Client: The target is the dATP/dGTP diphosphohydrolase N-terminal domain-containing protein, possibly just one domain of it. How does the starting nanobody sit on it?

Target: MNNVDETLRQRGLRYGSYSDVSELTVELFGAISEKMEGRQEFEPYHIEALHMICNKIARAVCGDPMYADNWHDIAGYAKLVENEIEAAKV

Starting nanobody: EVQLVESGGGLVQPGGSLRLSCAASDYTFIIYWMGWYRQAPGKGREFVAAIFINGFTLYADSVKGRFTISRDNSKNTVYLQMNSLRAEDTAVYYCAASEGGFLSPDYWGQGTQVTVSS

Predicted structure:
Amino acid sequence: MNNVDETLRQRGLRYGSYSDVSELTVELFGAISEKMEGRQEFEPYHIEALHMICNKIARAVCGDPMYADNWHDIAGYAKLVENEIEAAKV
Amino acid sequence: EVQLVESGGGLVQPGGSLRLSCAASDYTFIIYWMGWYRQAPGKGREFVAAIFINGFTLYADSVKGRFTISRDNSKNTVYLQMNSLRAEDTAVYYCAASEGGFLSPDYWGQGTQVTVSS
Repeated sequence: MNNVDETLRQRGLRYGSYSDVSELTVELFGAISEKMEGRQEFEPYHIEALHMICNKIARAVCGDPMYADNWHDIAGYAKLVENEIEAAKV
Repeated sequence: EVQLVESGGGLVQPGGSLRLSCAASDYTFIIYWMGWYRQAPGKGREFVAAIFINGFTLYADSVKGRFTISRDNSKNTVYLQMNSLRAEDTAVYYCAASEGGFLSPDYWGQGTQVTVSS
């Protein structure tokens, strides 16, 4: 096992394997985007945040659920959307 | 490192059509989305369209109903069909992708010029 393989193994323990994370991300965002069809229009910032939140959920589920940065990032994307909504009120 | 190669730009009259393509190669990560940005002279790059790996699409308001983004599942290639072209569509069009969000792309093509004039 070389240094690259060990680095990937350590990331797998914390963030989950790349294939597991990407598969779940695609599945989660697929379910969300399916429900958007024929409904209210969404702004690009809604879509970006939803997609990135799906990815952070996948990392938390497939990796170490005690790794706080995944949860911090979810809160950050949600806050970005809130900020855009508040800015639109002016 | 991912390579994005655009083609299909050119000169067209108002009301005309063009089809852009972008092929992705040399990637070691899943490409969740591919898309197009454009940059008119003296302006910043602006979002045009994106297609996600599951087929979900979104468009800037200025191009809705006129432009269609699509993906060739077998080639990891995206297309932008541009119809009813207007002078304000004149720009360099960039293919874009990232490992993450589509509003801050990590990877860009070299750009292809689209000019709409009489």

Consultant: Every structure and outcome here is a model's prediction, with nothing measured in a lab. Numbering runs sequentially along each chain, without an antibody scheme.

The nanobody lies across a mostly helical face. In CDR1, Ile30 and Tyr32 cover the area around target Ser22. In CDR2, Phe52 and Phe56 meet target Phe29 and Ile47, while Asn54 hydrogen-bonds to target Ser33. In CDR3, the backbone of Phe102 and Leu103 bonds to target Glu48.

Client: Would the T57S, L58I variant be a stronger or weaker candidate?

Consultant: Stronger, the model suggests, so it becomes the parent. Position 57 has no steady contact either way, and Ile58 rests against target Pro44 and Ile47 as leucine did. The contacts don't explain the gain.

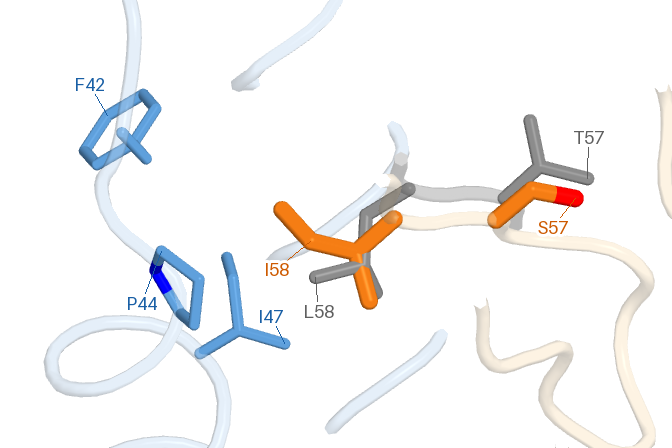
T57S and L58I near target Pro44 and Ile47, with old side chains gray, new ones orange and target residues blue. Each close-up shows one of several predicted models, with close polar atoms joined by dashes; the discussion ignores those that don't recur across predictions.

Client: What are I31L and Y32M likely to do to binding?

Consultant: Likely enhance it, and both carry forward. Position 31 still makes no lasting contact. Met32 keeps tyrosine's contacts with target Ser22, Val26 and His51 but loses Thr25. The pose shifts, and binder Trp33 now lies against target Phe29 and Ile47 and hydrogen-bonds to His51. The slimmer, flexible methionine may let it settle there.

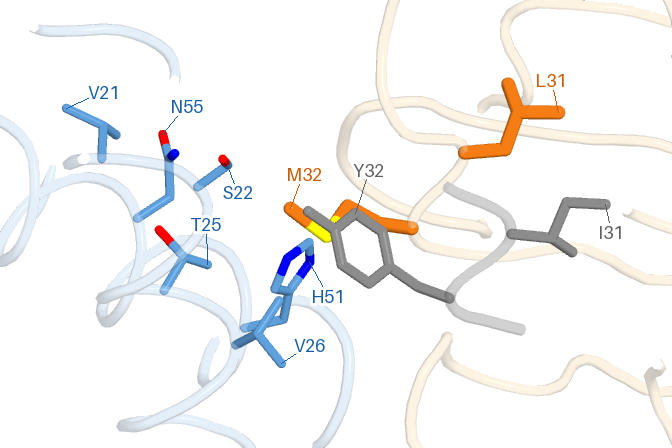
I31L and Y32M near target Ser22, Thr25, Val26 and His51.

Client: If Y27M and F102P were the only differences from the parent, would binding remain the same?

Consultant: No, it is predicted to increase, making this the new parent. Position 27 stays off the target. Pro102 still touches target Ile47 and Glu48 but gives up Pro44 and, lacking an amide hydrogen, the backbone bond to Glu48. In the shifted pose, Gly100's backbone bonds to target His51, framework Lys64 forms a salt bridge with target Glu41, and Met32 reaches target Thr25, though Ile30 loses its bond to target Tyr18. Proline may steady CDR3, but neither mutation is isolated.

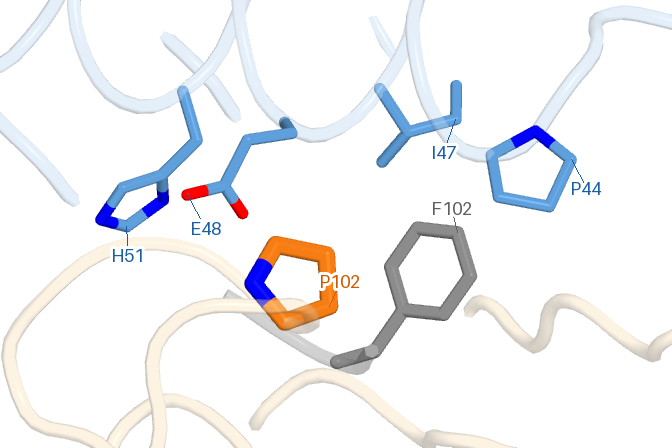
F102P near target Pro44, Ile47, Glu48 and His51.

Client: Is F29V with P102V stronger or weaker?

Consultant: Much weaker, it seems, with no reliable pose. In the parent, binder Phe29 leans on target Tyr15 and Pro102 on target Ile47 and Glu48. Valine offers neither the aromatic reach nor the backbone restraint.

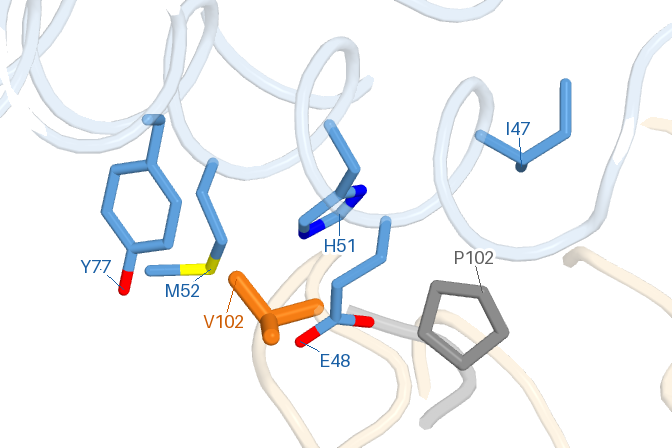
P102V laid onto the parent's pose, near target Ile47 and Glu48.

Client: What should T28N and L103S do?

Consultant: Likely diminish binding sharply. Position 28 loses its faint touch on target Arg14 and Tyr15. Ser103 keeps the backbone bond to target Glu48 and adds another hydrogen bond, but loses leucine's packing against Glu48 and Pro44. The pose moves, pulling Met32 off target Ser22, Thr25 and Val26. The extra bond apparently cannot repay the lost packing.

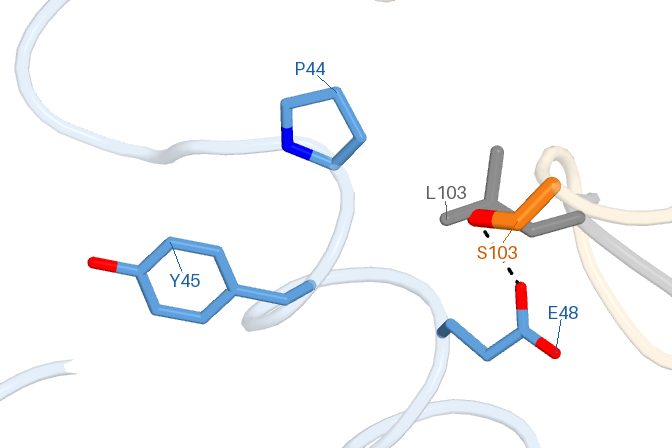
L103S near target Pro44, Tyr45 and Glu48.

Client: Would binding hold with F29V and G101T?

Consultant: No, a large drop is predicted. Binder Val29 loses target Tyr15. Gly101 only grazed target Glu48, His51 and Met52; threonine presses against Met52, but neighboring Pro102 leaves target Ile47. A side chain here may disturb the loop.

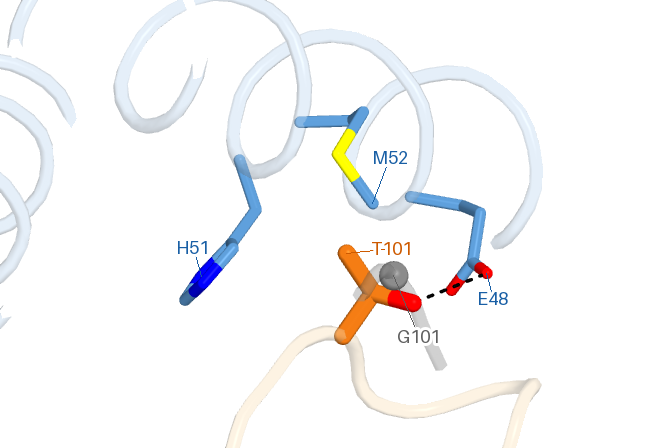
G101T near target Glu48, His51 and Met52.

Client: Would T28P with W33H make a stronger or weaker candidate?

Consultant: Far weaker, by prediction, and it finds no dependable placement. Thr28 was marginal, though proline could bend CDR1. Trp33 both covered target Phe29 and Ile47 and bonded to His51, which histidine's smaller ring may not manage.

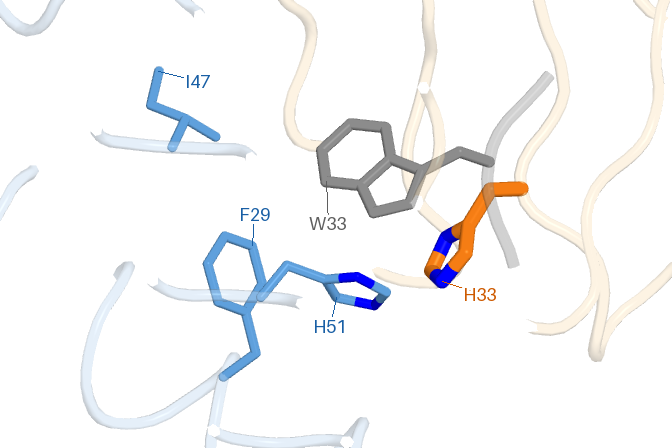
W33H near target Phe29, Ile47 and His51.

Client: What's the likely effect of F56T and Y59V?

Consultant: Much poorer predicted binding, with no convincing pose. Tyr59 only brushed target Pro44, but Phe56 spanned target Phe29, Ser33, Met36 and Ile47. Threonine is probably too small and polar for that largely greasy patch.

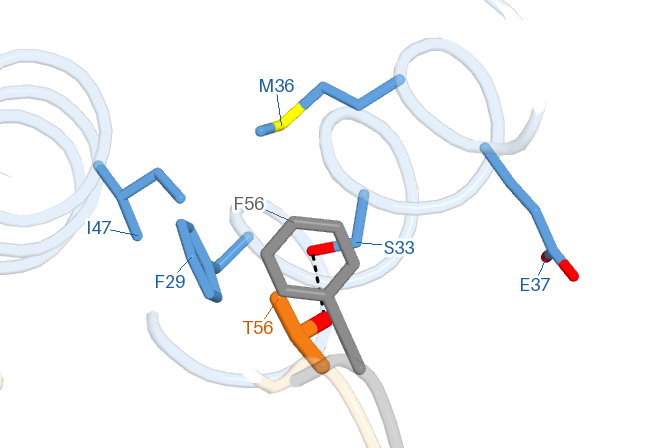
F56T near target Phe29, Ser33, Met36 and Ile47.

Client: Would G101D and S104R leave binding unchanged?

Consultant: No, it is expected to fall steeply, and the pose is uncertain. Aspartate would put negative charge near target Glu48, where glycine took up little room. Arginine might complement Glu48, but it replaces Ser104's compact hydrogen bond to that residue with something far bulkier.

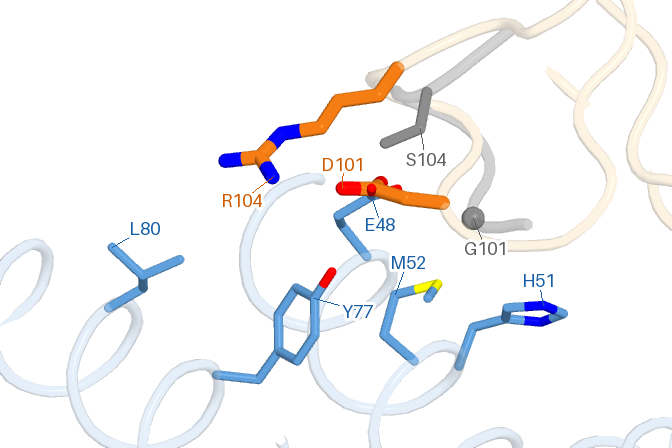
G101D and S104R laid onto the parent's pose, near target Glu48, His51 and Met52.

Client: Is the W33Q, Y59F variant stronger or weaker?

Consultant: Much weaker, the model suggests, without a trustworthy pose. Tyr59, at the rim, loses only a hydroxyl, so suspicion falls on position 33. Glutamine can hydrogen-bond but lacks tryptophan's broad face for target Phe29 and Ile47.

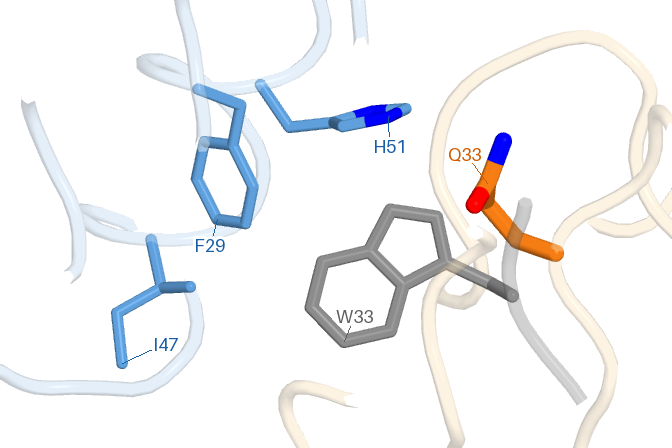
W33Q near target Phe29, Ile47 and His51.

Client: What are F52T and E99R likely to do?

Consultant: Likely weaken binding greatly; no clear pose emerges. Threonine removes the ring that lay against target Val26 and Phe29. Arginine reverses the charge at position 99, which skimmed target His51. Either could be responsible.

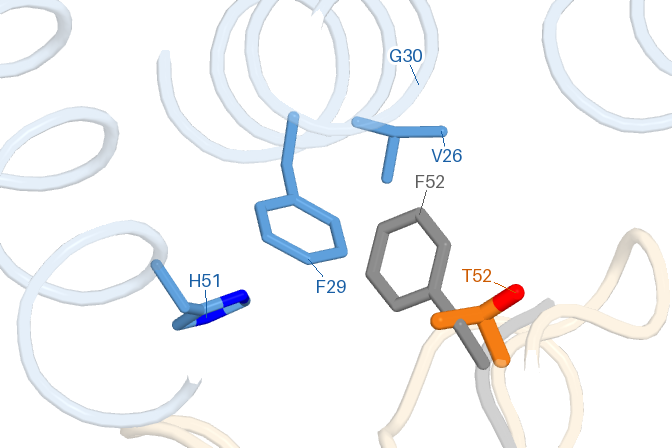
F52T laid onto the parent's pose, near target Val26 and Phe29.

Client: With M32Q and L103K, would binding stay the same?

Consultant: No, predicted binding drops a long way. Gln32 keeps target Val26 and hydrogen-bonds to Ser22 and His51, but loses Thr25. Lys103 hardly reaches target Glu48 despite its opposite charge, and leucine's backbone bond and Pro44 contact vanish. So does Lys64's salt bridge. Polar groups seem a poor trade for nonpolar fit here.

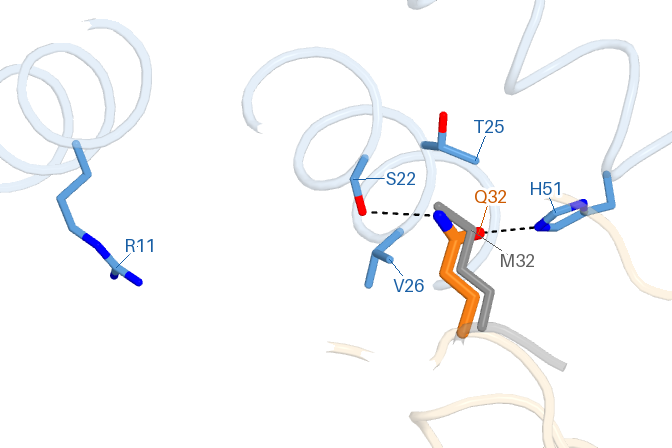
M32Q near target Ser22, Thr25, Val26 and His51.

Client: Stronger or weaker with I30E and G101Y?

Consultant: Far weaker, it seems, with no settled pose. Ile30 had only a glancing contact with target Tyr15, and now carries a charge. Tyrosine may crowd the spot where Gly101 passed target Glu48, His51 and Met52.

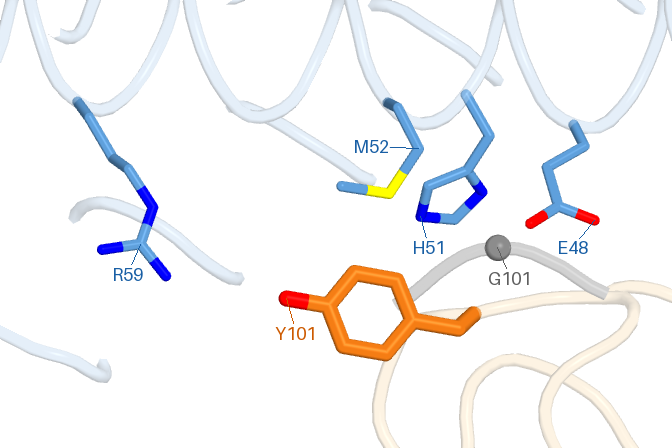
G101Y near target Glu48, His51 and Met52.

Client: What would G101L and L103F do?

Consultant: Likely diminish binding heavily. Leu101 gains packing with target Met52, and Phe103 keeps target Pro44 and Glu48 but loses the backbone bond. The pose shifts, separating Ile58 from target Pro44 and Lys64 from target Glu41. Shape may matter as much as hydrophobicity in CDR3.

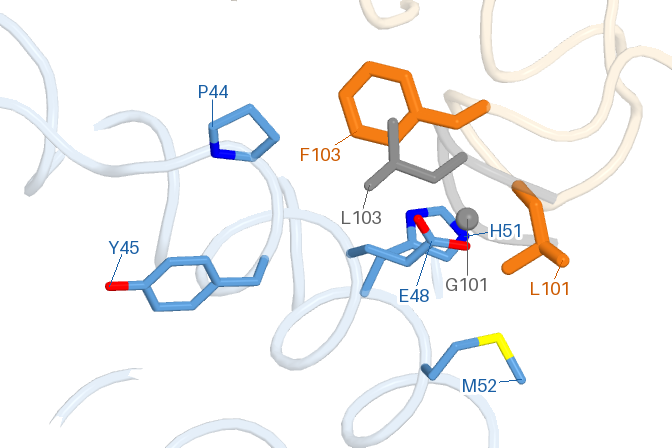
G101L and L103F near target Pro44, Glu48 and Met52.

Client: Would binding be the same with F56P and L103D?

Consultant: No, the model predicts a severe decline and cannot place the nanobody reliably. Proline removes Phe56's broad cover of target Phe29, Met36 and Ile47. Aspartate replaces leucine's packing with a charge that probably repels target Glu48.

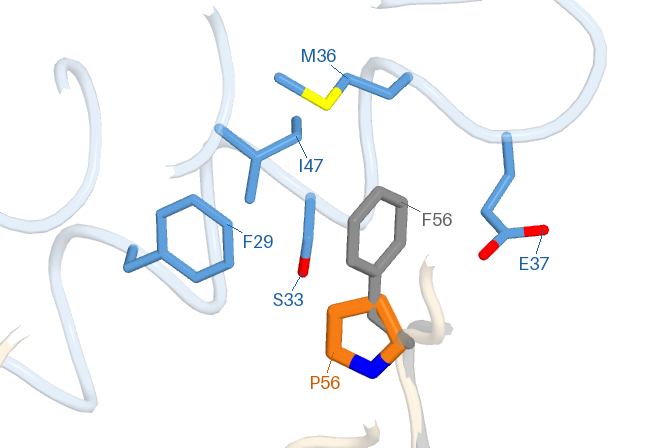
F56P laid onto the parent's pose, near target Phe29, Met36 and Ile47.

Client: Is F52W with Y59M a stronger or weaker candidate?

Consultant: Much weaker, as modelled. Trp52 keeps target Val26 and Phe29 and adds Gly30 and His51, while position 59 loses its light touch on target Pro44. However, Met32 comes off target Ser22, Thr25 and Val26. The larger ring may gain contacts at its neighbor's expense.

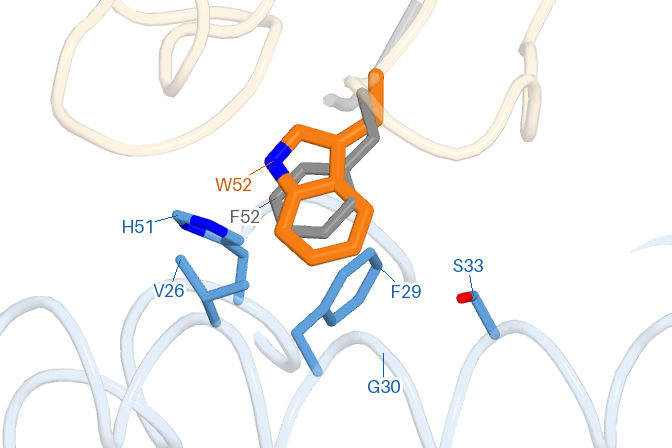
F52W near target Val26, Phe29, Gly30 and His51.

Client: What are F29A and F56R likely to do?

Consultant: Likely reduce binding drastically, leaving no credible pose. Alanine removes the ring that met target Tyr15, and arginine brings a charge to the mostly nonpolar patch Phe56 covered.

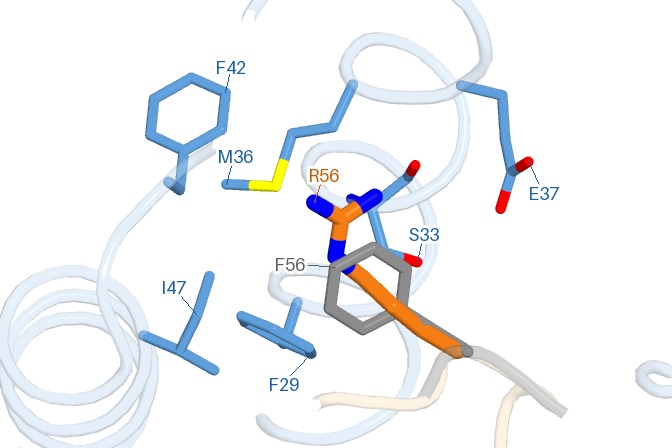
F56R laid onto the parent's pose, near target Phe29, Met36 and Ile47.

Client: If only I58L and G100A differed, would binding remain the same?

Consultant: No, it is predicted to decrease. Leu58, the starting residue, touches target Pro44 and Ile47 as isoleucine does. Ala100 keeps the backbone bond to target His51, and Glu99 adds another. The contacts don't account for the loss.

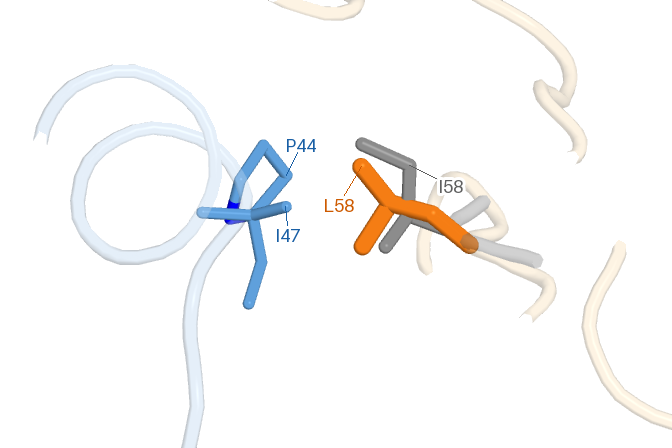
I58L near target Pro44 and Ile47.

Client: Would I53Q with F56L be stronger or weaker?

Consultant: Far weaker, it seems. Gln53 meets target Val26 as isoleucine did, though it is more polar. Leu56 retains target Phe29 and Ser33 but misses Met36 and Ile47, suggesting that this patch needs a ring's breadth.

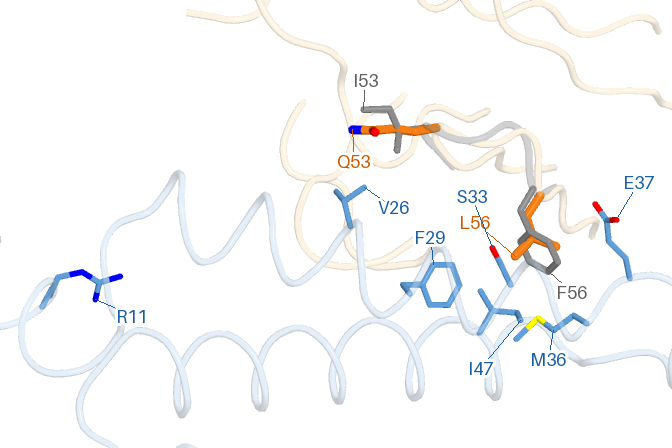
I53Q and F56L near target Val26, Phe29, Met36 and Ile47.

Client: Which design comes out best?

Consultant: The one carrying Y27M, I31L, Y32M, T57S, L58I and F102P. Its predicted binding is far better than the start's, with moderate confidence in the interface.

Final nanobody: EVQLVESGGGLVQPGGSLRLSCAASDMTFILMWMGWYRQAPGKGREFVAAIFINGFSIYADSVKGRFTISRDNSKNTVYLQMNSLRAEDTAVYYCAASEGGPLSPDYWGQGTQVTVSS

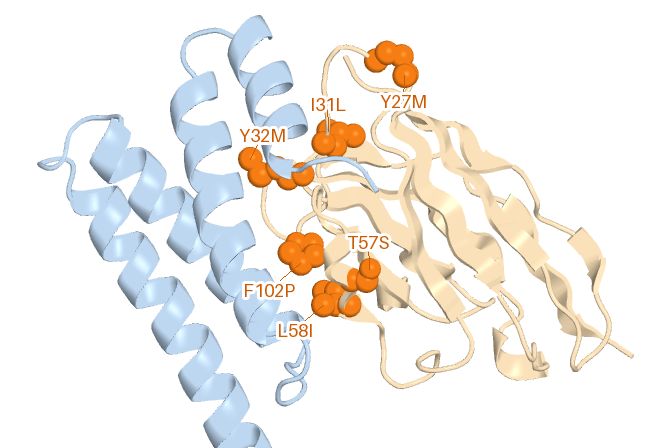
The final complex, with the target pale blue, the binder pale orange and changed side chains as orange spheres.

Client: So what does this target want from a binder?

Consultant: The mutations came in pairs, so individual preferences are inferences. The predictions favor a hydrophobic center over target Val26, Phe29, Met36 and Ile47, supplied by binder Trp33, Phe52, Ile53 and Phe56. They also favor flexible Met32 beside target Ser22 and Thr25, Ile58 against target Pro44, and binder Phe29 on target Tyr15.

In CDR3, they favor glycine at 100 and 101, proline at 102, leucine at 103 and serine at 104, fitting closely along target Glu48 and His51. Polar support comes from hydrogen bonds to those two residues, Asn54's bond to target Ser33 and Lys64's salt bridge with target Glu41.

The predictions argue against shrinking the aromatics, enlarging position 52, adding a side chain at 101, or trading nonpolar packing at 32, 56 and 103 for polar or charged groups. An added contact seems to be worth little if it displaces those around it.